Antibody variants against a bacterial plasmid stabilization protein

A glutamate that follows a proline in a loop of the target was the most distinctive residue of this site, approached by both chains of the starting antibody Fv. The target was a bacterial plasmid stabilization system protein. All structures and binding outcomes described here were computed, not measured.

Target: MPHLKLVWTPSALLGVQRAYRFLAAKDRAAAQAAVGTIRKYAALLEKFPNAGRPADDLDPEHRELLIPFGASGYVLIYEVHAEIILVLAVRHQKEAGY

Starting Fv: VH: QVQLQQPGTDLVKPGASVKLSCKASGYNFIDSFMHWVKQRPGQGLEWIGNILALNDLTNQNEKFKNKATLTVDKSSSTAYMHLSSLTSEDSAVYYCAIGRLGKRYWGQGTTLTVSS VL: DIVMTQSQKFMSTSVGDRVSVTCKASQNIGRKLAWYQQKPGQSPKALIYSASYRLSGVPDRFTGSGSGTDFTLTISDVQSEDLTEYFCEQYLSVPDTFGGGTKLEIK

Here is the predicted structure of the unmutated complex.
């Protein structure tokens, strides 16, 4: 099985930045840990593209990966393409309605 | 309204090169693959390759690796395919098609004729 | 390369009939399959992606089904404008590949 490469859209990168800024105002170490955790879980998709589940939205090709962090976590929205994993968004789970 | 604009025809001599264009509007060009497809009369559809404008990632059918070169100009939302060392085998209609997944929207095609 | 086979190049049908166009992949492609319609002198038009998801503006008489290696495009209540050519395509892996096409003709 080919090893798919992660590609992050601008919207997804802004989501990671938003997650960092939210925590960094209170605890910079927690903010760094959150970004590290998001990157660590996202990297699983390179080997296991189906590790997430189908997203409950309008597009049948959207998948979501739940990323635990603290008492809640993040959700990563992605698509599986022939050569890449395209990351579309990163949101906090409470904002994503989970 | 999504539109892919391609020149209708081009006539070139054997041995020359040509650069085919495809201008996209009304669709997210940056996050989408632009595909190029060849169609010769009676031979169906052949995928040449694609390019992702976000990072210039290019995937190409090995059959065309020494024939076609794919590029994009993000500022004009225009994709290009350069075809080199033209022969009569290159006479075909060349379509561009765009989509994040699949080939959702197609240009009307450029009919390339390679003739002396 | 994944070979896509449309075993019938021509199919005869009549307006009002139900017709099924088949497509077979040489290996498991999951649901990464699209269907296209092409009228003479025109570019292909996307009908279905993800095996069964009909694109906006495509009449509901077009239905896609299947997964894995065997796929079907079914046209219920065939209209005269449907008497044209249909291609399947896999987009699971590079190179993307098309079936050879199936032309629907009047009986």
């Amino acid at each position: 099985m080919p090893h798919l490469k992660l590609v992050w859209t601008p919207s997804a990168l802004l989501g990671v930045q938003r997650a960092y800024r939210f925590l960094a105002a209170k605890d910079r170490a927690a903010a760094q840990a959150a970004v590290g955790t998001i990157r660590k879980y996202a990297a699983l998709l390179e080997k296991f593209p189906n590790a997430g589940r189908p997203a409950d939205d309008l597009d049948p090709e959207h998948r979501e990966l739940l990323i635990p962090f603290g008492a809640s976590g993040y959700v990563l929205i992605y698509e599986v393409h022939a050569e890449i994993i395209l990351v579309l968004a990163v949101r906090h789970q409470k904002e994503a309605g989970y | 309204q999504v539109q892919l604009q391609q020149p209708g025809t081009d006539l070139v001599k054997p041995g020359a090169s040509v650069k085919l264009s495809c201008k996209a509007s009304g669709y997210n060009f940056i996050d989408s693959f632009m595909h190029w497809v060849k169609q010769r009369p009676g031979q169906g559809l052949e995928w040449i390759g694609n390019i992702l404008a976000l990072n210039d990632l290019t995937n190409q059918n090995e059959k065309f690796k020494n024939k076609a070169t794919l590029t994009v100009d993000k500022s004009s939302s225009t994709a290009y395919m350069h075809l080199s060392s033209l022969t009569s085998e290159d006479s075909a209609v060349y379509y561009c098609a765009i989509g994040r997944l699949g080939k959702r929207y197609w240009g009307q095609g450029t009919t390339l004729t390679v003739s002396s | 390369d994944i070979v896509m086979t449309q075993s019938q190049k021509f199919m005869s049908t009549s307006v009002g009939d139900r017709v099924s166009v088949t497509c077979k992949a040489s290996q498991n492609i999951g649901r990464k399959l699209a269907w296209y319609q092409q009228k003479p002198g025109q570019s292909p038009k996307a009908l279905i992606y993800s095996a069964s998801y009909r694109l906006s503006g495509v009449p509901d008489r077009f239905t896609g089904s299947g997964s894995g290696t065997d796929f079907t495009l079914t046209i219920s209540d065939v209209q005269s404008e449907d008497l044209t050519e249909y291609f399947c395509e896999q987009y699971l892996s590079v190179p993307d590949t098309f079936g050879g096409g199936t032309k629907l003709e009047i009986k």

Antibody residues carry H: for the heavy chain or L: for the light chain and are numbered sequentially along each. Target residues have no prefix. That glutamate, Glu61, lay beside Asp59 and Pro60, near a second stretch running from Glu79 to Leu88. A script chose the replacements, and each mutant was built on and compared with the incumbent, the best design up to that point.

Threonine in place of H:Phe33, in CDR-H1, was predicted to bind far more weakly. The phenylalanine had rested against His81 and Ile84, and the mutant could not be placed reliably on the target. A small, polar side chain probably could not cover the same surface.

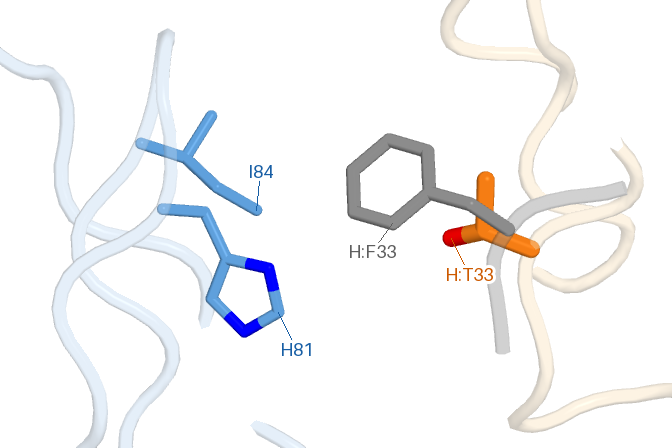
Threonine (orange) in place of H:Phe33 (gray), laid onto the earlier pose, with target residues His81 and Ile84 in blue. The close-ups each come from a single predicted structure, whose polar contacts are dashed; the text counts only contacts that most of the models share.

Glycine in place of L:Tyr53, in CDR-L2, came out behind in the prediction, with no dependable pose. The tyrosine had lain against Pro60. Aromatic rings pair well with proline, and glycine presumably left it uncovered.

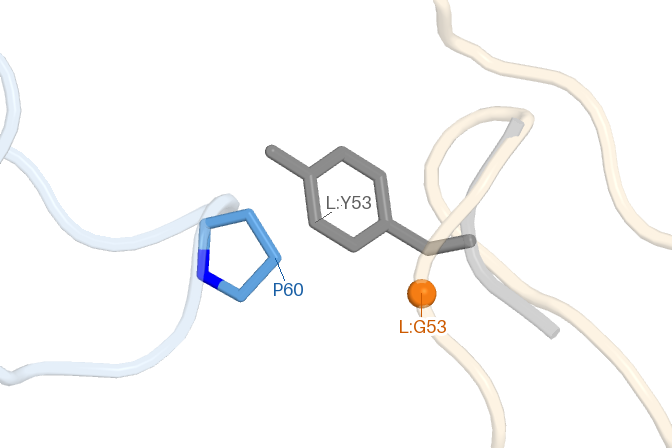
Glycine in place of L:Tyr53, with Pro60.

Methionine in place of H:Leu52, together with aspartate in place of L:Tyr53, was predicted to impair binding severely. The CDR-H2 leucine had only grazed Val7 and Ile84, and the mutant's position was uncertain. Aspartate removed the ring from Pro60 and may have brought negative charge near an acidic loop, but the two replacements could not be judged separately.

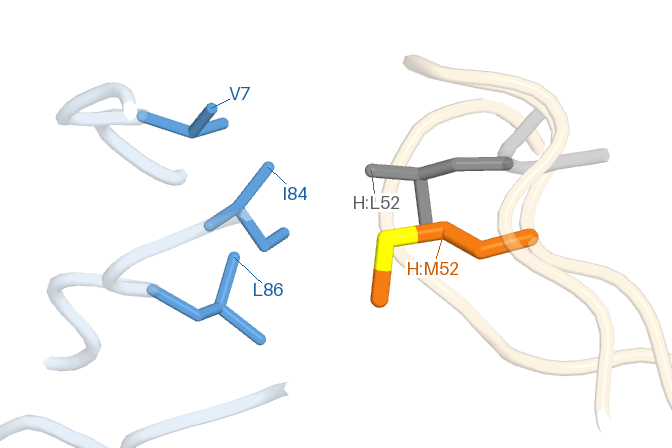
Methionine in place of H:Leu52, with Val7, Ile84 and Leu86.

Arginine in place of L:Val94, in CDR-L3, was predicted to boost binding. Valine had touched only Glu83, whereas arginine lay against both Ala82 and Glu83 and formed a salt bridge with the latter. Glu83 also gained hydrogen bonds from H:Asn50 and H:Asn59 and contact with H:Phe33. The longer side chain seemed to engage this loop more fully, and the mutant became the incumbent.

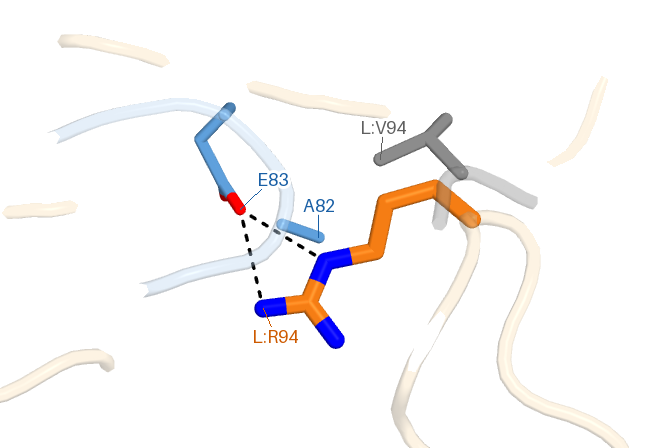
Arginine in place of L:Val94, with Ala82 and Glu83.

Arginine in place of L:Tyr91, also in CDR-L3, came out far behind in the prediction. The tyrosine had donated a hydrogen bond to Glu61, and no convincing complex emerged for the mutant. A positive charge might seem to suit a glutamate, but L:Lys32 already supplied one, and a long, charged side chain may have fitted poorly where a ring had been.

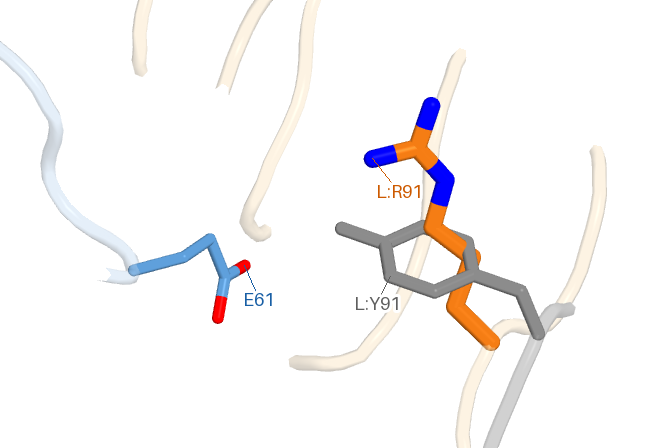
Arginine in place of L:Tyr91, laid onto the earlier pose, with Glu61.

Leucine in place of H:Asp31 and methionine in place of H:Leu54 were together predicted to diminish binding. Position 31, in CDR-H1, still touched Thr9, and position 54, in CDR-H2, still touched Val7, as it had in the incumbent. These unchanged contacts did not explain the loss.

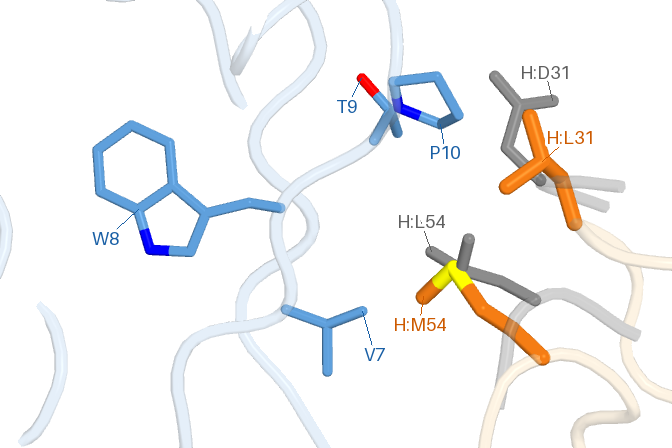
Methionine in place of H:Leu54 and leucine in place of H:Asp31, with Val7, Trp8, Thr9 and Pro10.

With leucine in place of H:Arg100, in CDR-H3, the Fv was predicted to bind much more weakly. The arginine had formed a salt bridge with Glu79, lain against Leu86 and Leu88, and made a backbone hydrogen bond with His81. The mutant found no settled position. Leucine kept some hydrocarbon surface, but probably lacked the reach and charge that Glu79 called for.

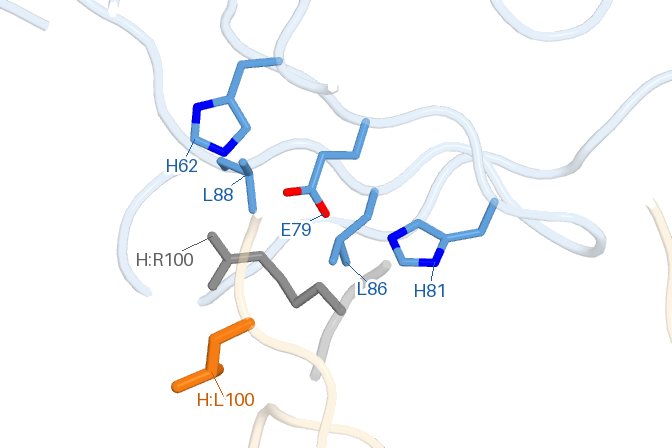
Leucine in place of H:Arg100, laid onto the earlier pose, with His62, Glu79, His81, Leu86 and Leu88.

Isoleucine in place of the framework residue L:Tyr49 left predicted binding about the same, and the incumbent stayed. Tyrosine had pressed against Pro60 and Glu61, while isoleucine merely brushed Pro60. That packing apparently contributed little in this design.

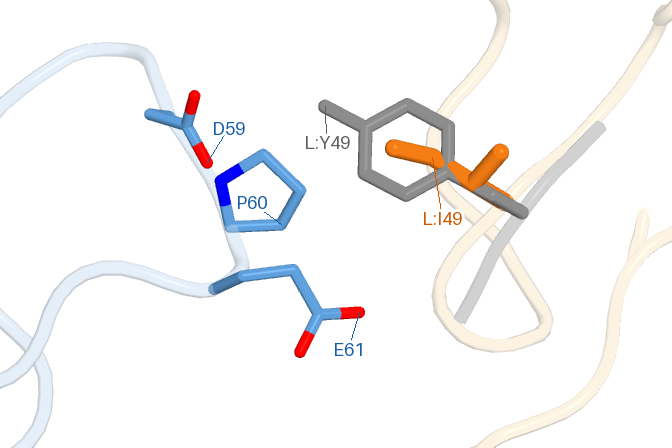
Isoleucine in place of L:Tyr49, with Asp59, Pro60 and Glu61.

Glycine in place of H:Asp31, combined with tyrosine in place of H:Leu101, came out far behind in the prediction. The aspartate had touched Thr9, and the CDR-H3 leucine had nestled among Glu61, Glu79 and His81. No trustworthy pose remained. Tyrosine may have been too bulky for that space, though the glycine could also have contributed.

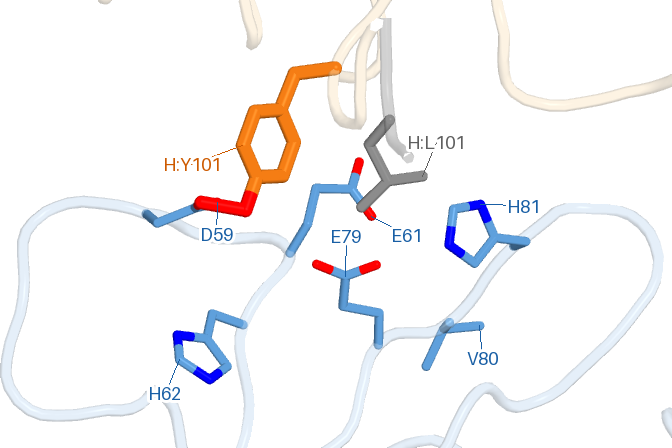
Tyrosine in place of H:Leu101, with Asp59, Glu61, His62, Glu79, Val80 and His81.

Arginine in place of H:Asn59, in CDR-H2, was predicted to impair binding. The asparagine had hydrogen-bonded to Glu83. Arginine instead formed salt bridges with Glu61 and Glu79, but with the Fv in a different pose. The new ion pairs thus belonged to another arrangement, which apparently did not make up for the one it displaced.

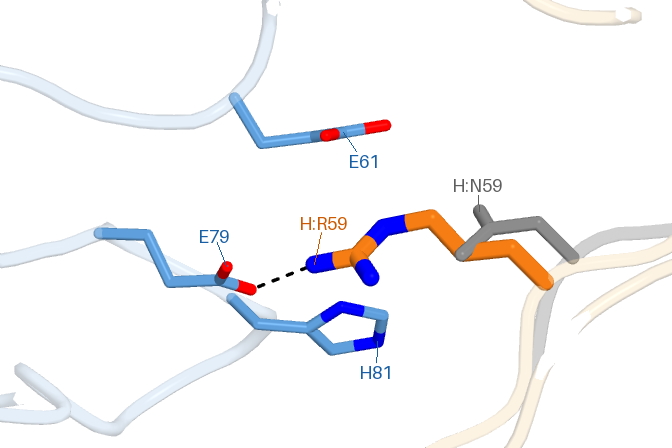
Arginine in place of H:Asn59, the old binder laid onto the new pose, with Glu61, Glu79 and His81.

Tyrosine in place of H:Phe33, along with threonine in place of L:Ser50, was predicted to diminish binding sharply and left the pose unresolved. The phenylalanine had contacted His81, Glu83 and Ile84, and the CDR-L2 serine had hydrogen-bonded to Glu61. Each replacement added only a hydroxyl or a methyl group, so one or both positions may have had little room to spare.

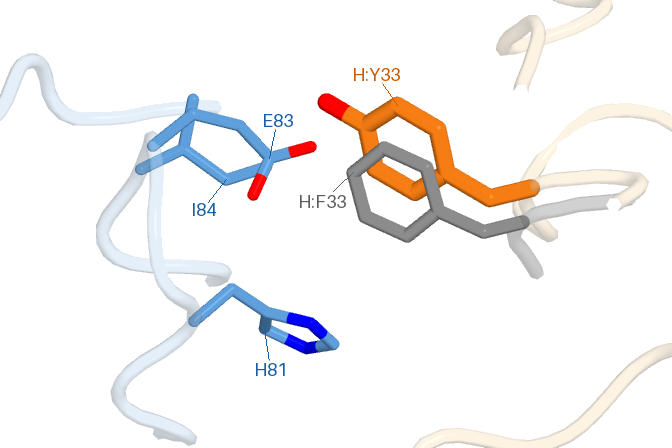
Tyrosine in place of H:Phe33, laid onto the earlier pose, with His81, Glu83 and Ile84.

Asparagine in place of H:Phe33 was predicted to bind far more weakly, and the model could not dock it with any certainty. Like threonine, it was small and polar, which strengthened the inference that His81, Glu83 and Ile84 needed a broad nonpolar face against them.

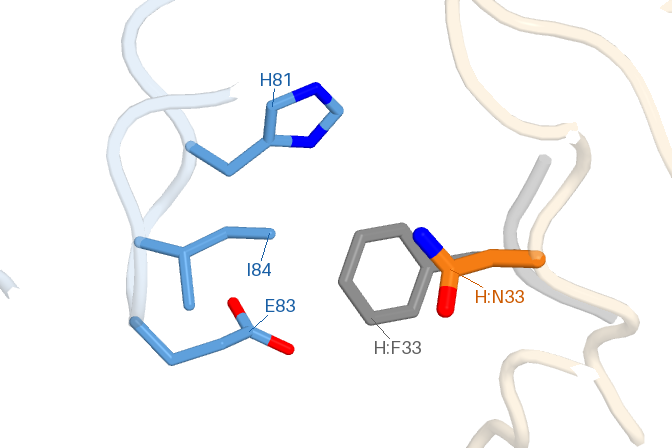
Asparagine in place of H:Phe33, laid onto the earlier pose, with His81, Glu83 and Ile84.

Leucine in place of L:Arg94, with glutamate in place of L:Asp96, was predicted to improve binding greatly. Leucine kept the contacts with Ala82 and Glu83 but gave up the salt bridge, and the hydrogen bond from H:Asn59 to Glu83 was lost too. Neither acid at CDR-L3 position 96 had a lasting contact with the target. Elsewhere, Asp59 gained a salt bridge from H:Lys103 and a hydrogen bond from L:Tyr49. The Fv may have settled more snugly against the acidic loop, although neither replacement could be credited alone. Both were carried forward in the new incumbent.

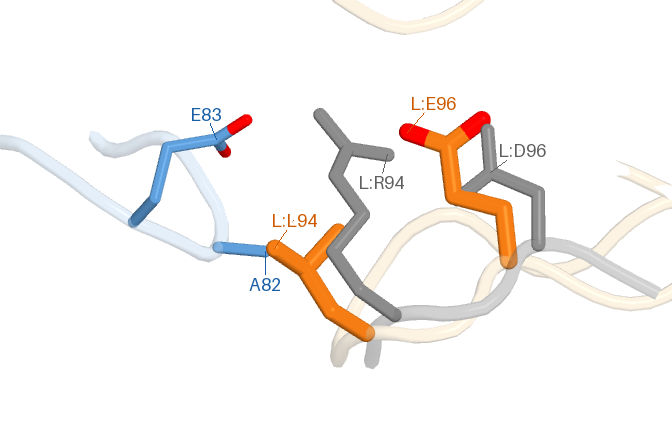
Leucine in place of L:Arg94 and glutamate in place of L:Asp96, with Ala82 and Glu83.

Phenylalanine in place of H:Leu52 came out level in the prediction and was not kept. Where leucine had skimmed Val7 and Ile84, the ring lay against Ile84 and Leu86. However, L:Glu96 now sat close to Glu83, and repulsion between them may have offset the added packing.

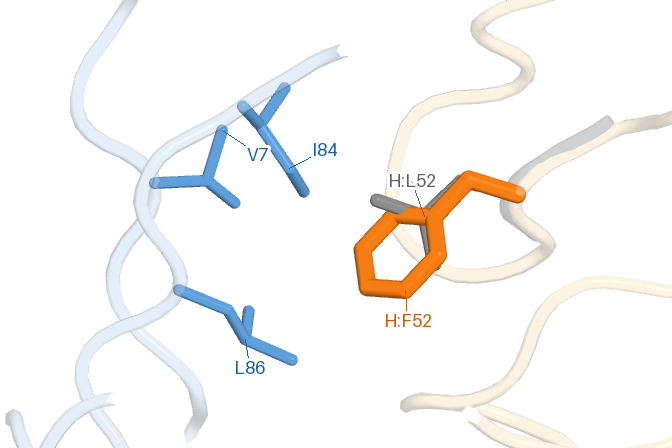
Phenylalanine in place of H:Leu52, with Val7, Ile84 and Leu86.

Histidine in place of L:Tyr91 was predicted to bind about as tightly as the incumbent, which remained. Histidine lost the packing and hydrogen bond with Glu61 and only brushed Ala82. L:Ser50 took up a hydrogen bond to Glu61, while L:Tyr49 lost its bond to Asp59. Set beside the arginine mutant, this suggested that a ring mattered more here than the hydroxyl.

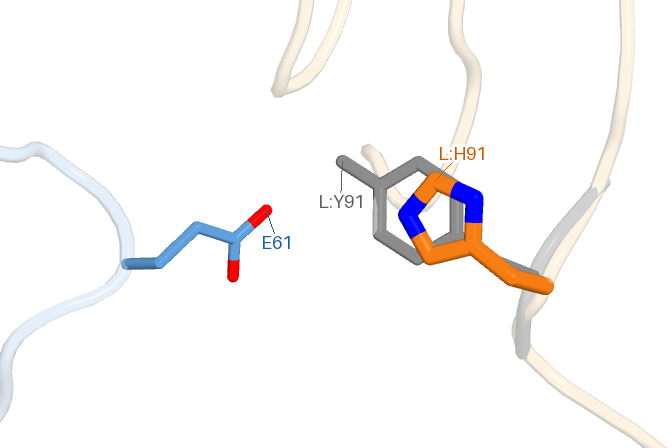
Histidine in place of L:Tyr91, with Glu61.

Asparagine in place of H:Leu101 was predicted to impair binding severely, with no well-defined complex. Although Glu61, Glu79 and His81 are polar, the leucine had probably fitted against their carbon-rich portions. An amide of similar size would be costly to bury there without well-placed hydrogen-bond partners.

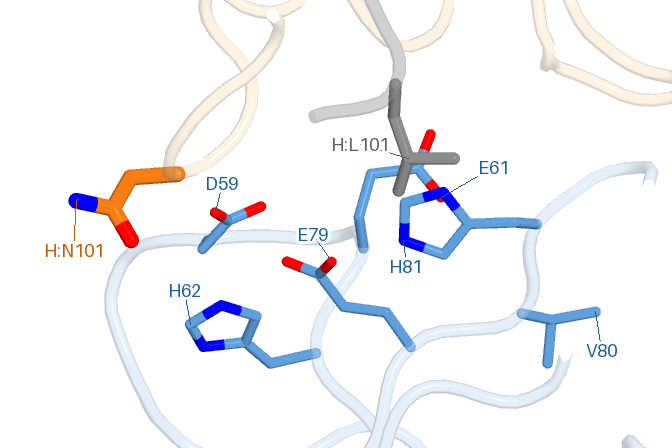
Asparagine in place of H:Leu101, laid onto the earlier pose, with Asp59, Glu61, His62, Glu79, Val80 and His81.

Aspartate in place of L:Ser93, in CDR-L3, made no appreciable difference to predicted binding and was not retained. Both side chains made only glancing contact with Ala82, consistent with a position at the rim of the interface.

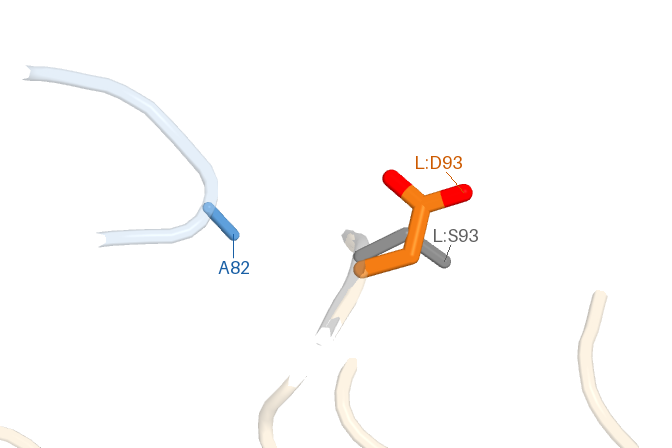
Aspartate in place of L:Ser93, with Ala82.

The best design overall differed from the start by leucine in place of L:Val94 and glutamate in place of L:Asp96. It was predicted to bind far more tightly, with a confidently modelled interface.

Final Fv: VH: QVQLQQPGTDLVKPGASVKLSCKASGYNFIDSFMHWVKQRPGQGLEWIGNILALNDLTNQNEKFKNKATLTVDKSSSTAYMHLSSLTSEDSAVYYCAIGRLGKRYWGQGTTLTVSS VL: DIVMTQSQKFMSTSVGDRVSVTCKASQNIGRKLAWYQQKPGQSPKALIYSASYRLSGVPDRFTGSGSGTDFTLTISDVQSEDLTEYFCEQYLSLPETFGGGTKLEIK

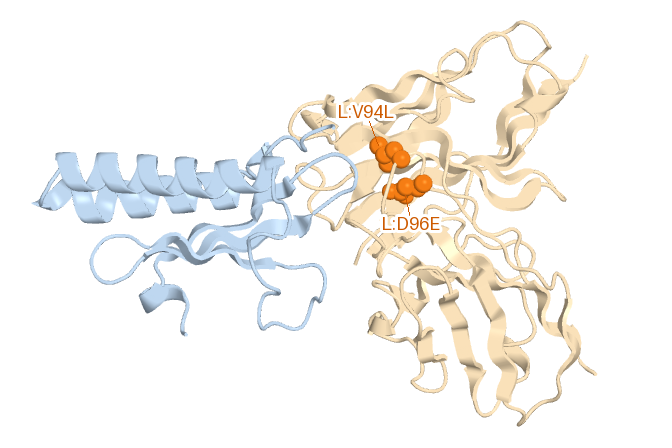
The whole final complex, with the target in pale blue, the binder in pale orange and the side chains that differ from the start as orange spheres.

The predictions favored a binder that met this acidic site with a few well-placed positive charges and close nonpolar packing. The clearest needs were arginine at H:100 for Glu79, phenylalanine at H:33 over His81, Glu83 and Ile84, and leucine at H:101 among Glu61, Glu79 and His81. Tyrosine at L:53 was favored against Pro60, and either tyrosine or histidine served at L:91. In the best model, H:Lys103 and L:Lys32 paired with Asp59 and Glu61, though neither was varied. Leucine at L:94, accompanied by glutamate at L:96, covered Ala82 and Glu83 without needing a salt bridge. L:49, H:52 and L:93 each tolerated a replacement. The predictions argued against small or polar side chains at H:33 and H:101, against removing the ring at L:53 or the arginine at H:100, and against adding arginine at L:91 or H:59 simply because glutamates lay nearby.